The target was a bacterial DUF4440 domain-containing protein.

Target sequence: MLATTPLEAVKELDDALERGDLEAVLSFYEDDAVVVVEPGRLARGKKDLGEFFTYLFTLTPSARQIKTRVIEAGNIALFISKWVFSGFDGNGQPISREAIATCVFRKNADEKWRLVIDNSFGPAILETTDP

Starting minibinder: MTLAEAFREMIERLERAEPSEKRELRRESRALMDAVQANGGKLTPEEQEVTREFLRAYREAVA

The predicted pose of the binder on its target:
Amino acid sequence: MLATTPLEAVKELDDALERGDLEAVLSFYEDDAVVVVEPGRLARGKKDLGEFFTYLFTLTPSARQIKTRVIEAGNIALFISKWVFSGFDGNGQPISREAIATCVFRKNADEKWRLVIDNSFGPAILETTDP
Amino acid sequence: MTLAEAFREMIERLERAEPSEKRELRRESRALMDAVQANGGKLTPEEQEVTREFLRAYREAVA
């Protein structure tokens, strides 16, 4: 159960995020993966993701999974998680924010699970409204 | 040692950091963040000013 699972991939990704290892972080995403970087804004593909994570590393980021559920269907998995982000905002204020993530993984030919859609805000993206 | 003193010490280390120290400085900076969170995430005005200076130094040294 612990080897080559979506949950193990998330744990390794969280560790890579905390140590600021961009190459390791990006290795958990497919080349054309999509990340919700904030409600209403997406980053797509490794170049945009690299820019996002490089900025995020400057904020001493940490991610902690509180409660997780995984539904696997063949080589596709739905990952749902209650998790906490902690770090600083751009003004030096410490922040700690809980969210519900809904993410899609795919198991590739090398038997590793990679993110296709990283929606770390989950259903909260429904709460964005037009001006 | 107060939290403000710990951040000031880290700022000095960041300001004189060599490239080979980046990984260690990231790890130790994370430890200070953890200490802030363990204290409920609340900062005095002095502490907030120092953490703002810390973030600037951190960005230059390890970004």
């Amino acid at each position: 159960m612990l080897a080559t699972t979506p949950l193990e991939a998330v744990k390794e990704l969280d560790d890579a995020l905390e140590r600021g290892d961009l190459e390791a972080v990006l290795s958990f995403y497919e080349d054309d993966a999509v990340v919700v970087v904030e409600p209403g804004r997406l980053a797509r593909g490794k170049k945009d993701l690299g820019e996002f994570f490089t900025y995020l590393f400057t904020l001493t980021p940490s991610a902690r999974q509180i409660k997780t559920r995984v539904i696997e269907a063949g080589n596709i998995a739905l990952f749902i998680s209650k998790w906490v982000f902690s770090g600083f905002d751009g003004n030096g204020q410490p922040i700690s924010r809980e969210a519900i993530a809904t993410c899609v993984f795919r198991k590739n030919a090398d038997e590793k699970w990679r993110l296709v859609i990283d929606n770390s805000f989950g259903p909260a993206i429904l709460e964005t409204t037009d001006p | 040692m107060t939290l403000a003193e710990a951040f000031r010490e880290m700022i000095e280390r960041l300001e004189r950091a060599e490239p080979s120290e980046k990984r260690e400085l990231r790890r130790e900076s994370r430890a200070l963040m953890d200490a802030v969170q363990a204290n409920g995430g609340k900062l005095t005005p002095e502490e907030q000013e120092v953490t703002r200076e810390f973030l600037r130094a951190y960005r230059e040294a390890v970004a």

Nothing was measured in the laboratory; every structure and every effect on binding is a model's prediction.

## Round 1: R30L+M33Y

Predicted affinity diminished with R30L+M33Y versus the parent, the best design so far and at this point the starting sequence. Both substitutions lay in binder helix 2, where leucine removed a positive charge and tyrosine put a bulky ring in place of flexible methionine. Neither design could be placed reliably on the target, so contacts could not explain the loss, and neither substitution could be blamed alone. The pair was dropped.

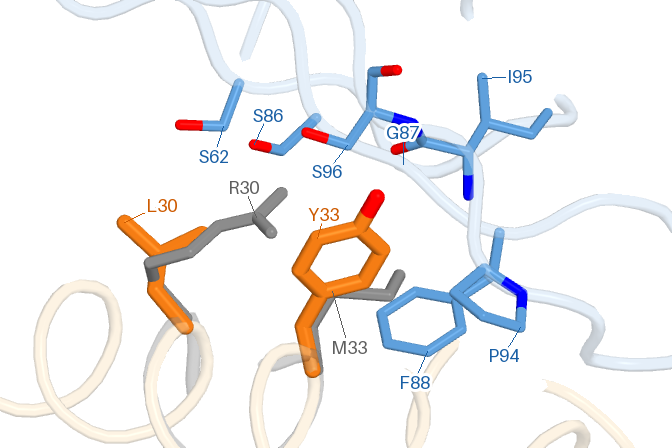
R30L+M33Y with the old binder laid onto the new pose, showing old side chains in gray, new ones in orange, and target S62, S86, G87, F88, P94, I95 and S96 in blue. Here and below, any dashes link polar atoms that lie close in one sampled model; the text counts only contacts that most of the models share.

## Round 2: F54I

As a variant of the parent, F54I was a weaker binder in the prediction and was set aside. Its position on the target remained uncertain. Isoleucine kept this site in binder helix 3 hydrophobic, but it is smaller than phenylalanine and branches close to the backbone, so it may have fitted less well between the binder's helices.

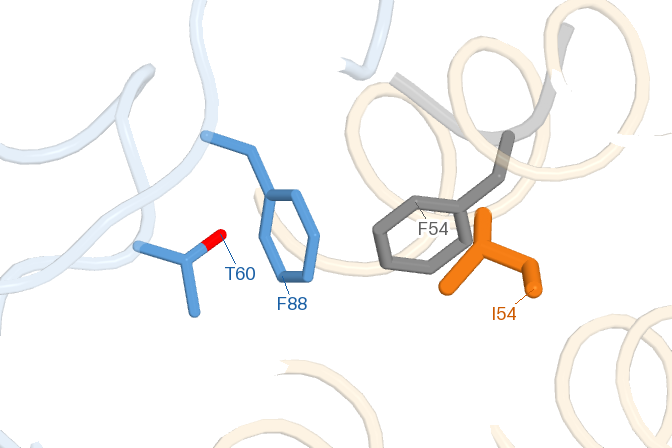
F54I, shown with target T60 and F88.

## Round 3: R30E

The R30E variant probably bound less strongly, according to the model, and was not kept. It reversed a charge in binder helix 2, with no dependable contacts before or after. Because this substitution came alone, it suggested that arginine offered something glutamate could not, perhaps its positive charge or its ability to donate hydrogen bonds.

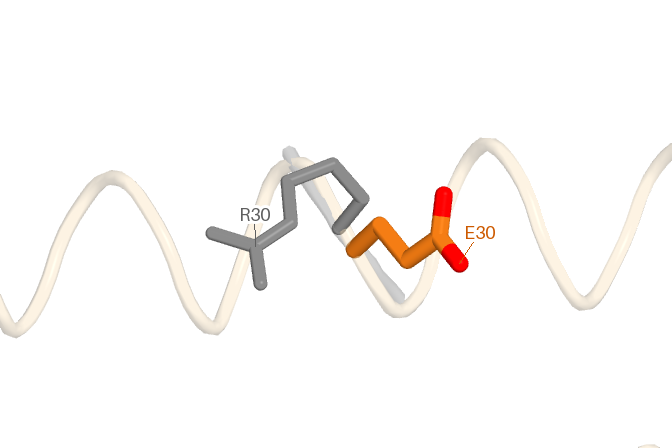
R30E with the old binder laid onto the new pose and no target residue near enough to draw.

## Round 4: M33N

The model suggested that M33N left affinity for the target about where it was. Whereas the parent had no settled placement, the variant rested N33, in binder helix 2, against target G87 and F88. The smaller, polar side chain thus seemed tolerated, but a describable contact did not amount to a better design. The parent stayed unchanged.

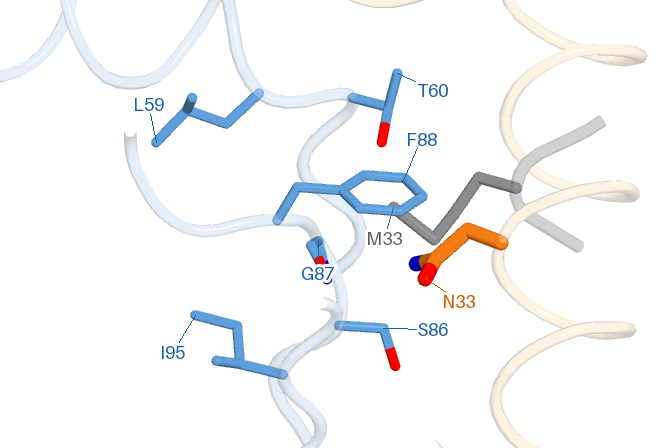
M33N, shown with target L59, T60, S86, G87, F88 and I95.

## Round 5: F7R+R59Y

The F7R+R59Y variant was expected to bind the target more weakly than the parent and was discarded. It exchanged a hydrophobic ring for a charge in binder helix 1, and a charge for an aromatic ring in helix 3. The first change could have disturbed the binder's core and the second could have removed a polar interaction, but neither complex was defined well enough to tell.

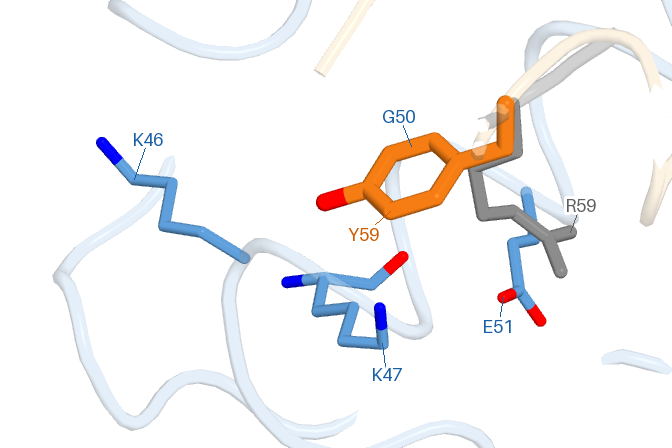
R59Y with target K46, K47, G50 and E51, the old binder laid onto the new pose.

## Round 6: R26N+Q37T

With R26N+Q37T, computed affinity fell below that of the parent, which was retained. Both substitutions shortened polar side chains in binder helix 2, and both introduced residues that generally favor helices less. Lost reach or a less stable helix was therefore plausible, although there were no trustworthy contacts to support either reading.

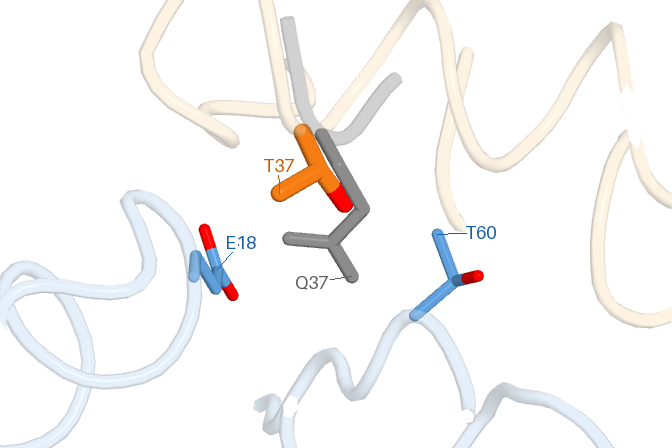
Q37T with target E18 and T60, the old binder laid onto the new pose.

## Round 7: Y58R

Y58R was modelled as about as effective a binder as the parent. The original tyrosine in binder helix 3 had no assignable contacts, while the new arginine just grazed target T60. Such a marginal contact was consistent with a site that accepted either a ring or a long charged side chain. The substitution was not carried forward.

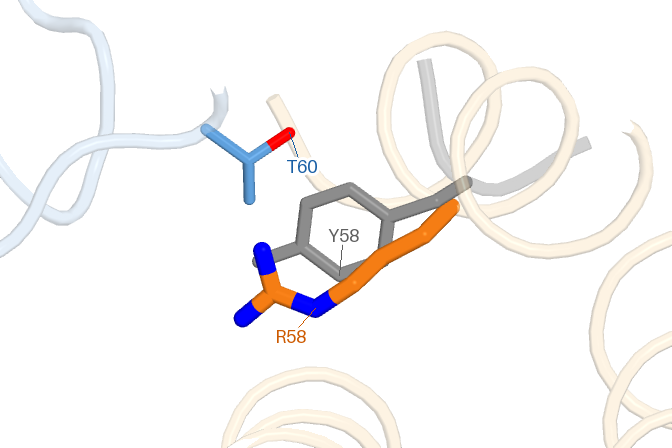
Y58R with target T60, the old binder laid onto the new pose.

## Round 8: Q37R

The Q37R variant probably bound about as strongly as the parent, by the model's estimate, and was not adopted. The binding geometry was unresolved for both. Arginine and glutamine are both long hydrogen-bond donors that sit comfortably in helices, which may be why this position in binder helix 2 tolerated the added charge.

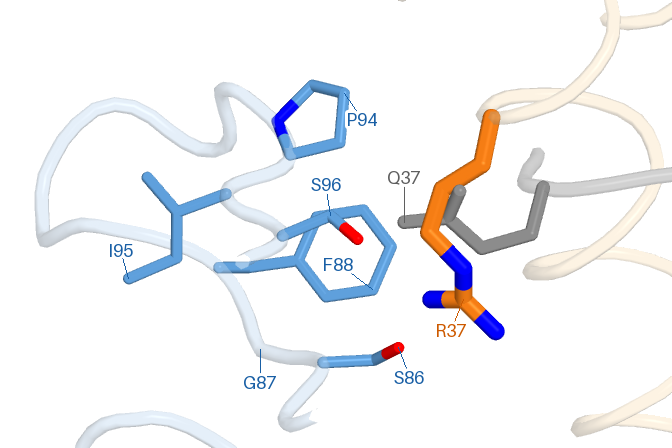
Q37R, shown with target S86, G87, F88, P94, I95 and S96.

## Round 9: R30S

The model suggested that R30S left affinity lower than before, so the parent stood. Again, no reliable placement emerged to explain the result. Still, small, neutral serine had now fared poorly at the same helix 2 site as acidic glutamate. The simplest inference was that losing binder R30 was itself costly, whether or not a negative charge replaced it.

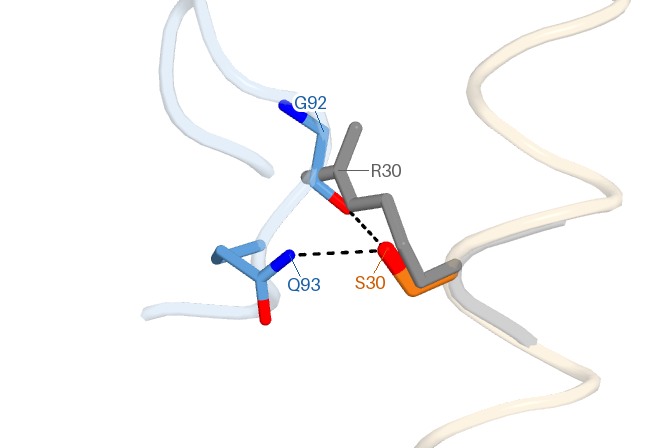
R30S with target G92 and Q93, the old binder laid onto the new pose.

## Round 10: M33H+Y58T

One would have expected M33H+Y58T, compared with the parent, to bind more weakly. It put a polar ring in binder helix 2 and a short, branched side chain in helix 3, and the contacts stayed uncertain. Each position had accepted a different substitution earlier, but tolerance of one residue need not extend to another, or to two changes at once. Neither was kept.

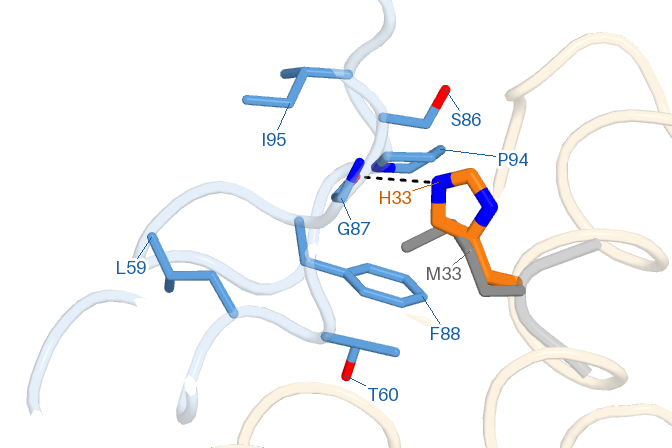
M33H, shown with target L59, T60, S86, G87, F88, P94 and I95.

## Round 11: T51V+L55F

Predicted affinity declined with T51V+L55F, and the starting design remained the parent. In binder helix 3, valine replaced threonine's hydroxyl with a methyl group, while phenylalanine added bulk one turn along. The extra hydrophobic surface did not give the binder a definite position on the target, and the effects of the two substitutions could not be separated.

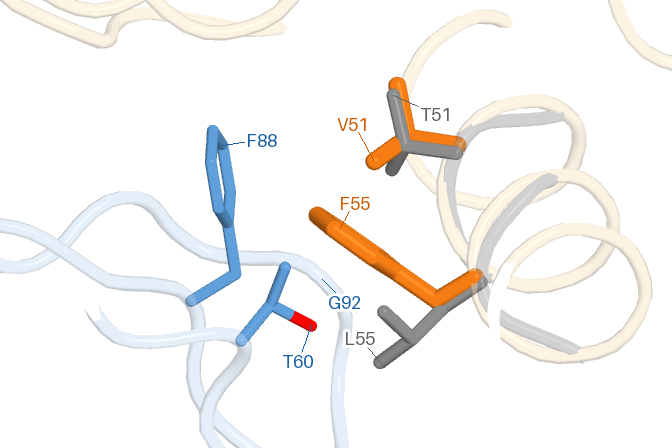
T51V+L55F with target T60, F88 and G92, the old binder laid onto the new pose.

## Round 12: Q48A

As a variant of the parent, Q48A was predicted to be a far stronger binder, and it became the new parent. A previously uncertain complex now had a defined arrangement, with A48 in binder helix 3 lightly brushing target N91, G92 and Q93, where a loop runs into a strand.

Those faint contacts seemed too slight to account for so large a gain. More plausibly, the longer glutamine had crowded this part of the target, and alanine let the rest of the binding surface settle into place. Alanine's strong preference for helices may also have helped.

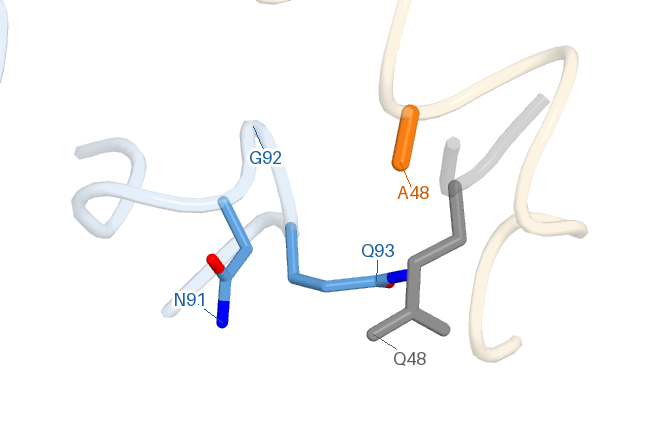
Q48A, shown with target N91, G92 and Q93.

## Round 13: A63M

The A63M variant probably bound more strongly, the model indicated, and the substitution joined Q48A in the parent. At the binder's C-terminus, just beyond helix 3, alanine had scarcely reached R19 in a target helix, whereas methionine lay against it. Arginine has a hydrocarbon stalk beneath its charged tip, so a long, flexible, nonpolar partner can pack along it. That added contact was a reasonable explanation for the gain.

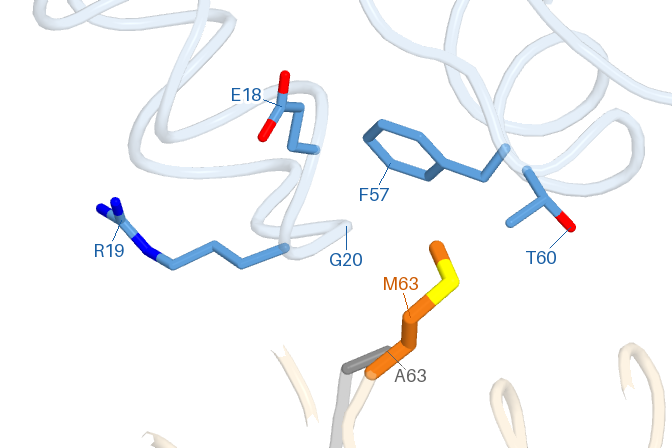
A63M, shown with target E18, R19, G20, F57 and T60.

## Round 14: K42P+A57V

The model suggested that K42P+A57V left affinity higher than before, and both substitutions were carried forward. In the binder loop between helices 2 and 3, proline only skimmed target Q93, as lysine had. Binder position 57, in helix 3, made no lasting target contact as either alanine or valine.

The contacts therefore did not explain the improvement. Proline restricts backbone motion and might have stiffened the loop, while valine might have improved packing within the binder. Neither was tried alone, so the credit belonged to the pair.

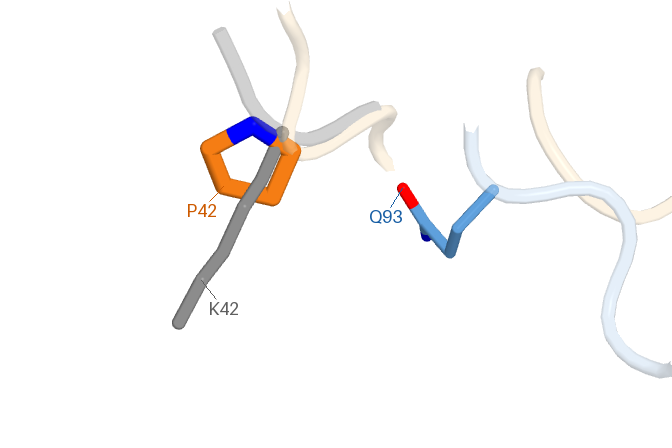
K42P, shown with target Q93.

## Round 15: R59E

Compared with the parent, the R59E variant was expected to bind the target more weakly, and it was dropped. R59 in binder helix 3 had formed a hydrogen bond to T60 in a target loop, but glutamate made no consistent contact with the target. Being shorter and unable to donate a hydrogen bond when charged, glutamate presumably could not reproduce that interaction, although the charge reversal may have mattered too.

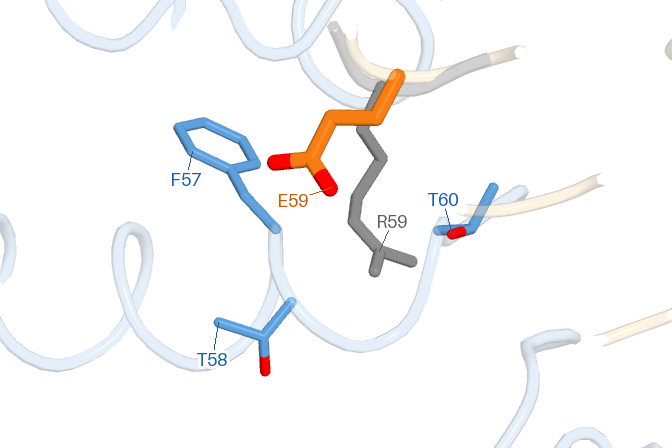
R59E, shown with target F57, T58 and T60.

## Round 16: L43R

With L43R, modelled affinity diminished versus the parent, and the substitution was not kept. L43, in the binder loop before helix 3, had nestled against target P94 and made a backbone hydrogen bond to target Q93. Arginine maintained neither. Its charged end was probably a poor match for the nonpolar proline ring, and the lost hydrogen bond showed how a side-chain change can undo a backbone interaction.

The effects spread beyond the loop. Packing was lost between binder R30 and target E18, binder V36 and target P94, and binder Q37 and target S86, while binder R59 gained a contact with target T58. This pattern suggested that leucine helped hold helix 2 against the target.

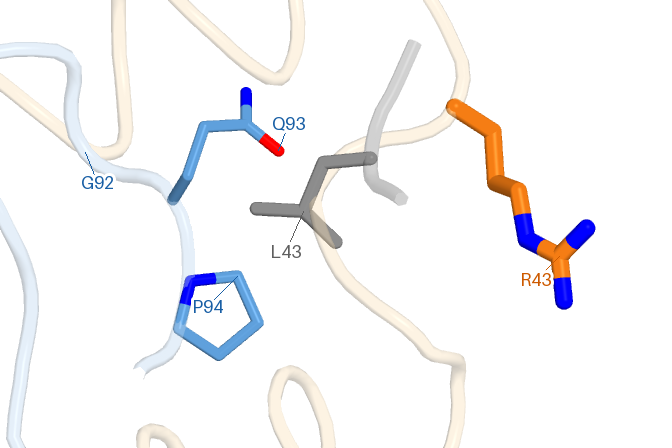
L43R, shown with target G92, Q93 and P94.

## The final design

The best design overall came from round 14 and carried K42P+Q48A+A57V+A63M. It was predicted to bind far better than the starting design, and its interface was modelled with confidence.

Final sequence: MTLAEAFREMIERLERAEPSEKRELRRESRALMDAVQANGGPLTPEEAEVTREFLRVYREAVM

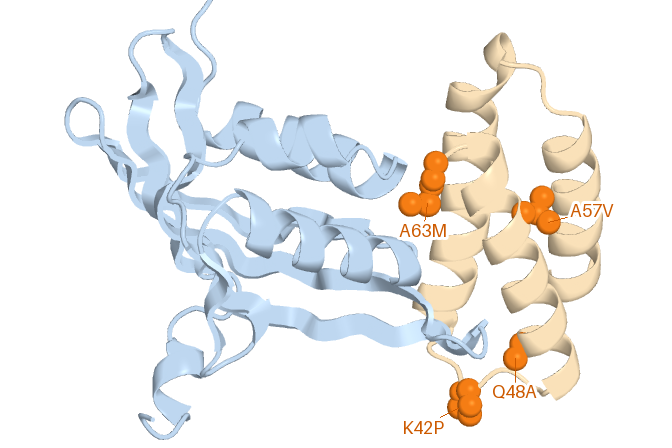
The whole final complex, with the target in pale blue, the binder in pale orange and the side chains that differ from the start as orange spheres.

## What this target wants from a binder

The predictions favored mostly nonpolar packing around target F88 and P94 and the neighboring T60. Binder M33 and L55 each lay against target T60 and F88, binder V36 against target F88 and P94, and binder T51 against target F88 and G92. Leucine suited binder position 43, where it met target P94 and supported the backbone hydrogen bond to target Q93. Nearby, binder R52 leaned on target N91, while position 48 did far better with small alanine than with glutamine.

Long polar side chains supplied hydrogen bonds. Binder R30 packed against target E18, formed a salt bridge with it and bonded to the backbone of target T60 and P61, which may explain why every variant lacking this arginine fared worse. Binder R59 bonded to target T60, and binder Q37 to the backbone of target G87. At the target's helices, binder R26 rested on target R19, and methionine was preferred over alanine at binder position 63, reaching target R19 and F57 in the final complex. Binder P42 and V57 were favored as a pair.

The predictions argued against replacing binder R30, making position 59 acidic, putting arginine at 43 or exchanging F54 for isoleucine. R26N+Q37T, M33H+Y58T, T51V+L55F and F7R+R59Y were disfavored only as pairs. M33N, Q37R and Y58R were tolerated without benefit, but they were tried only on the starting design, so that tolerance may not hold in the final interface.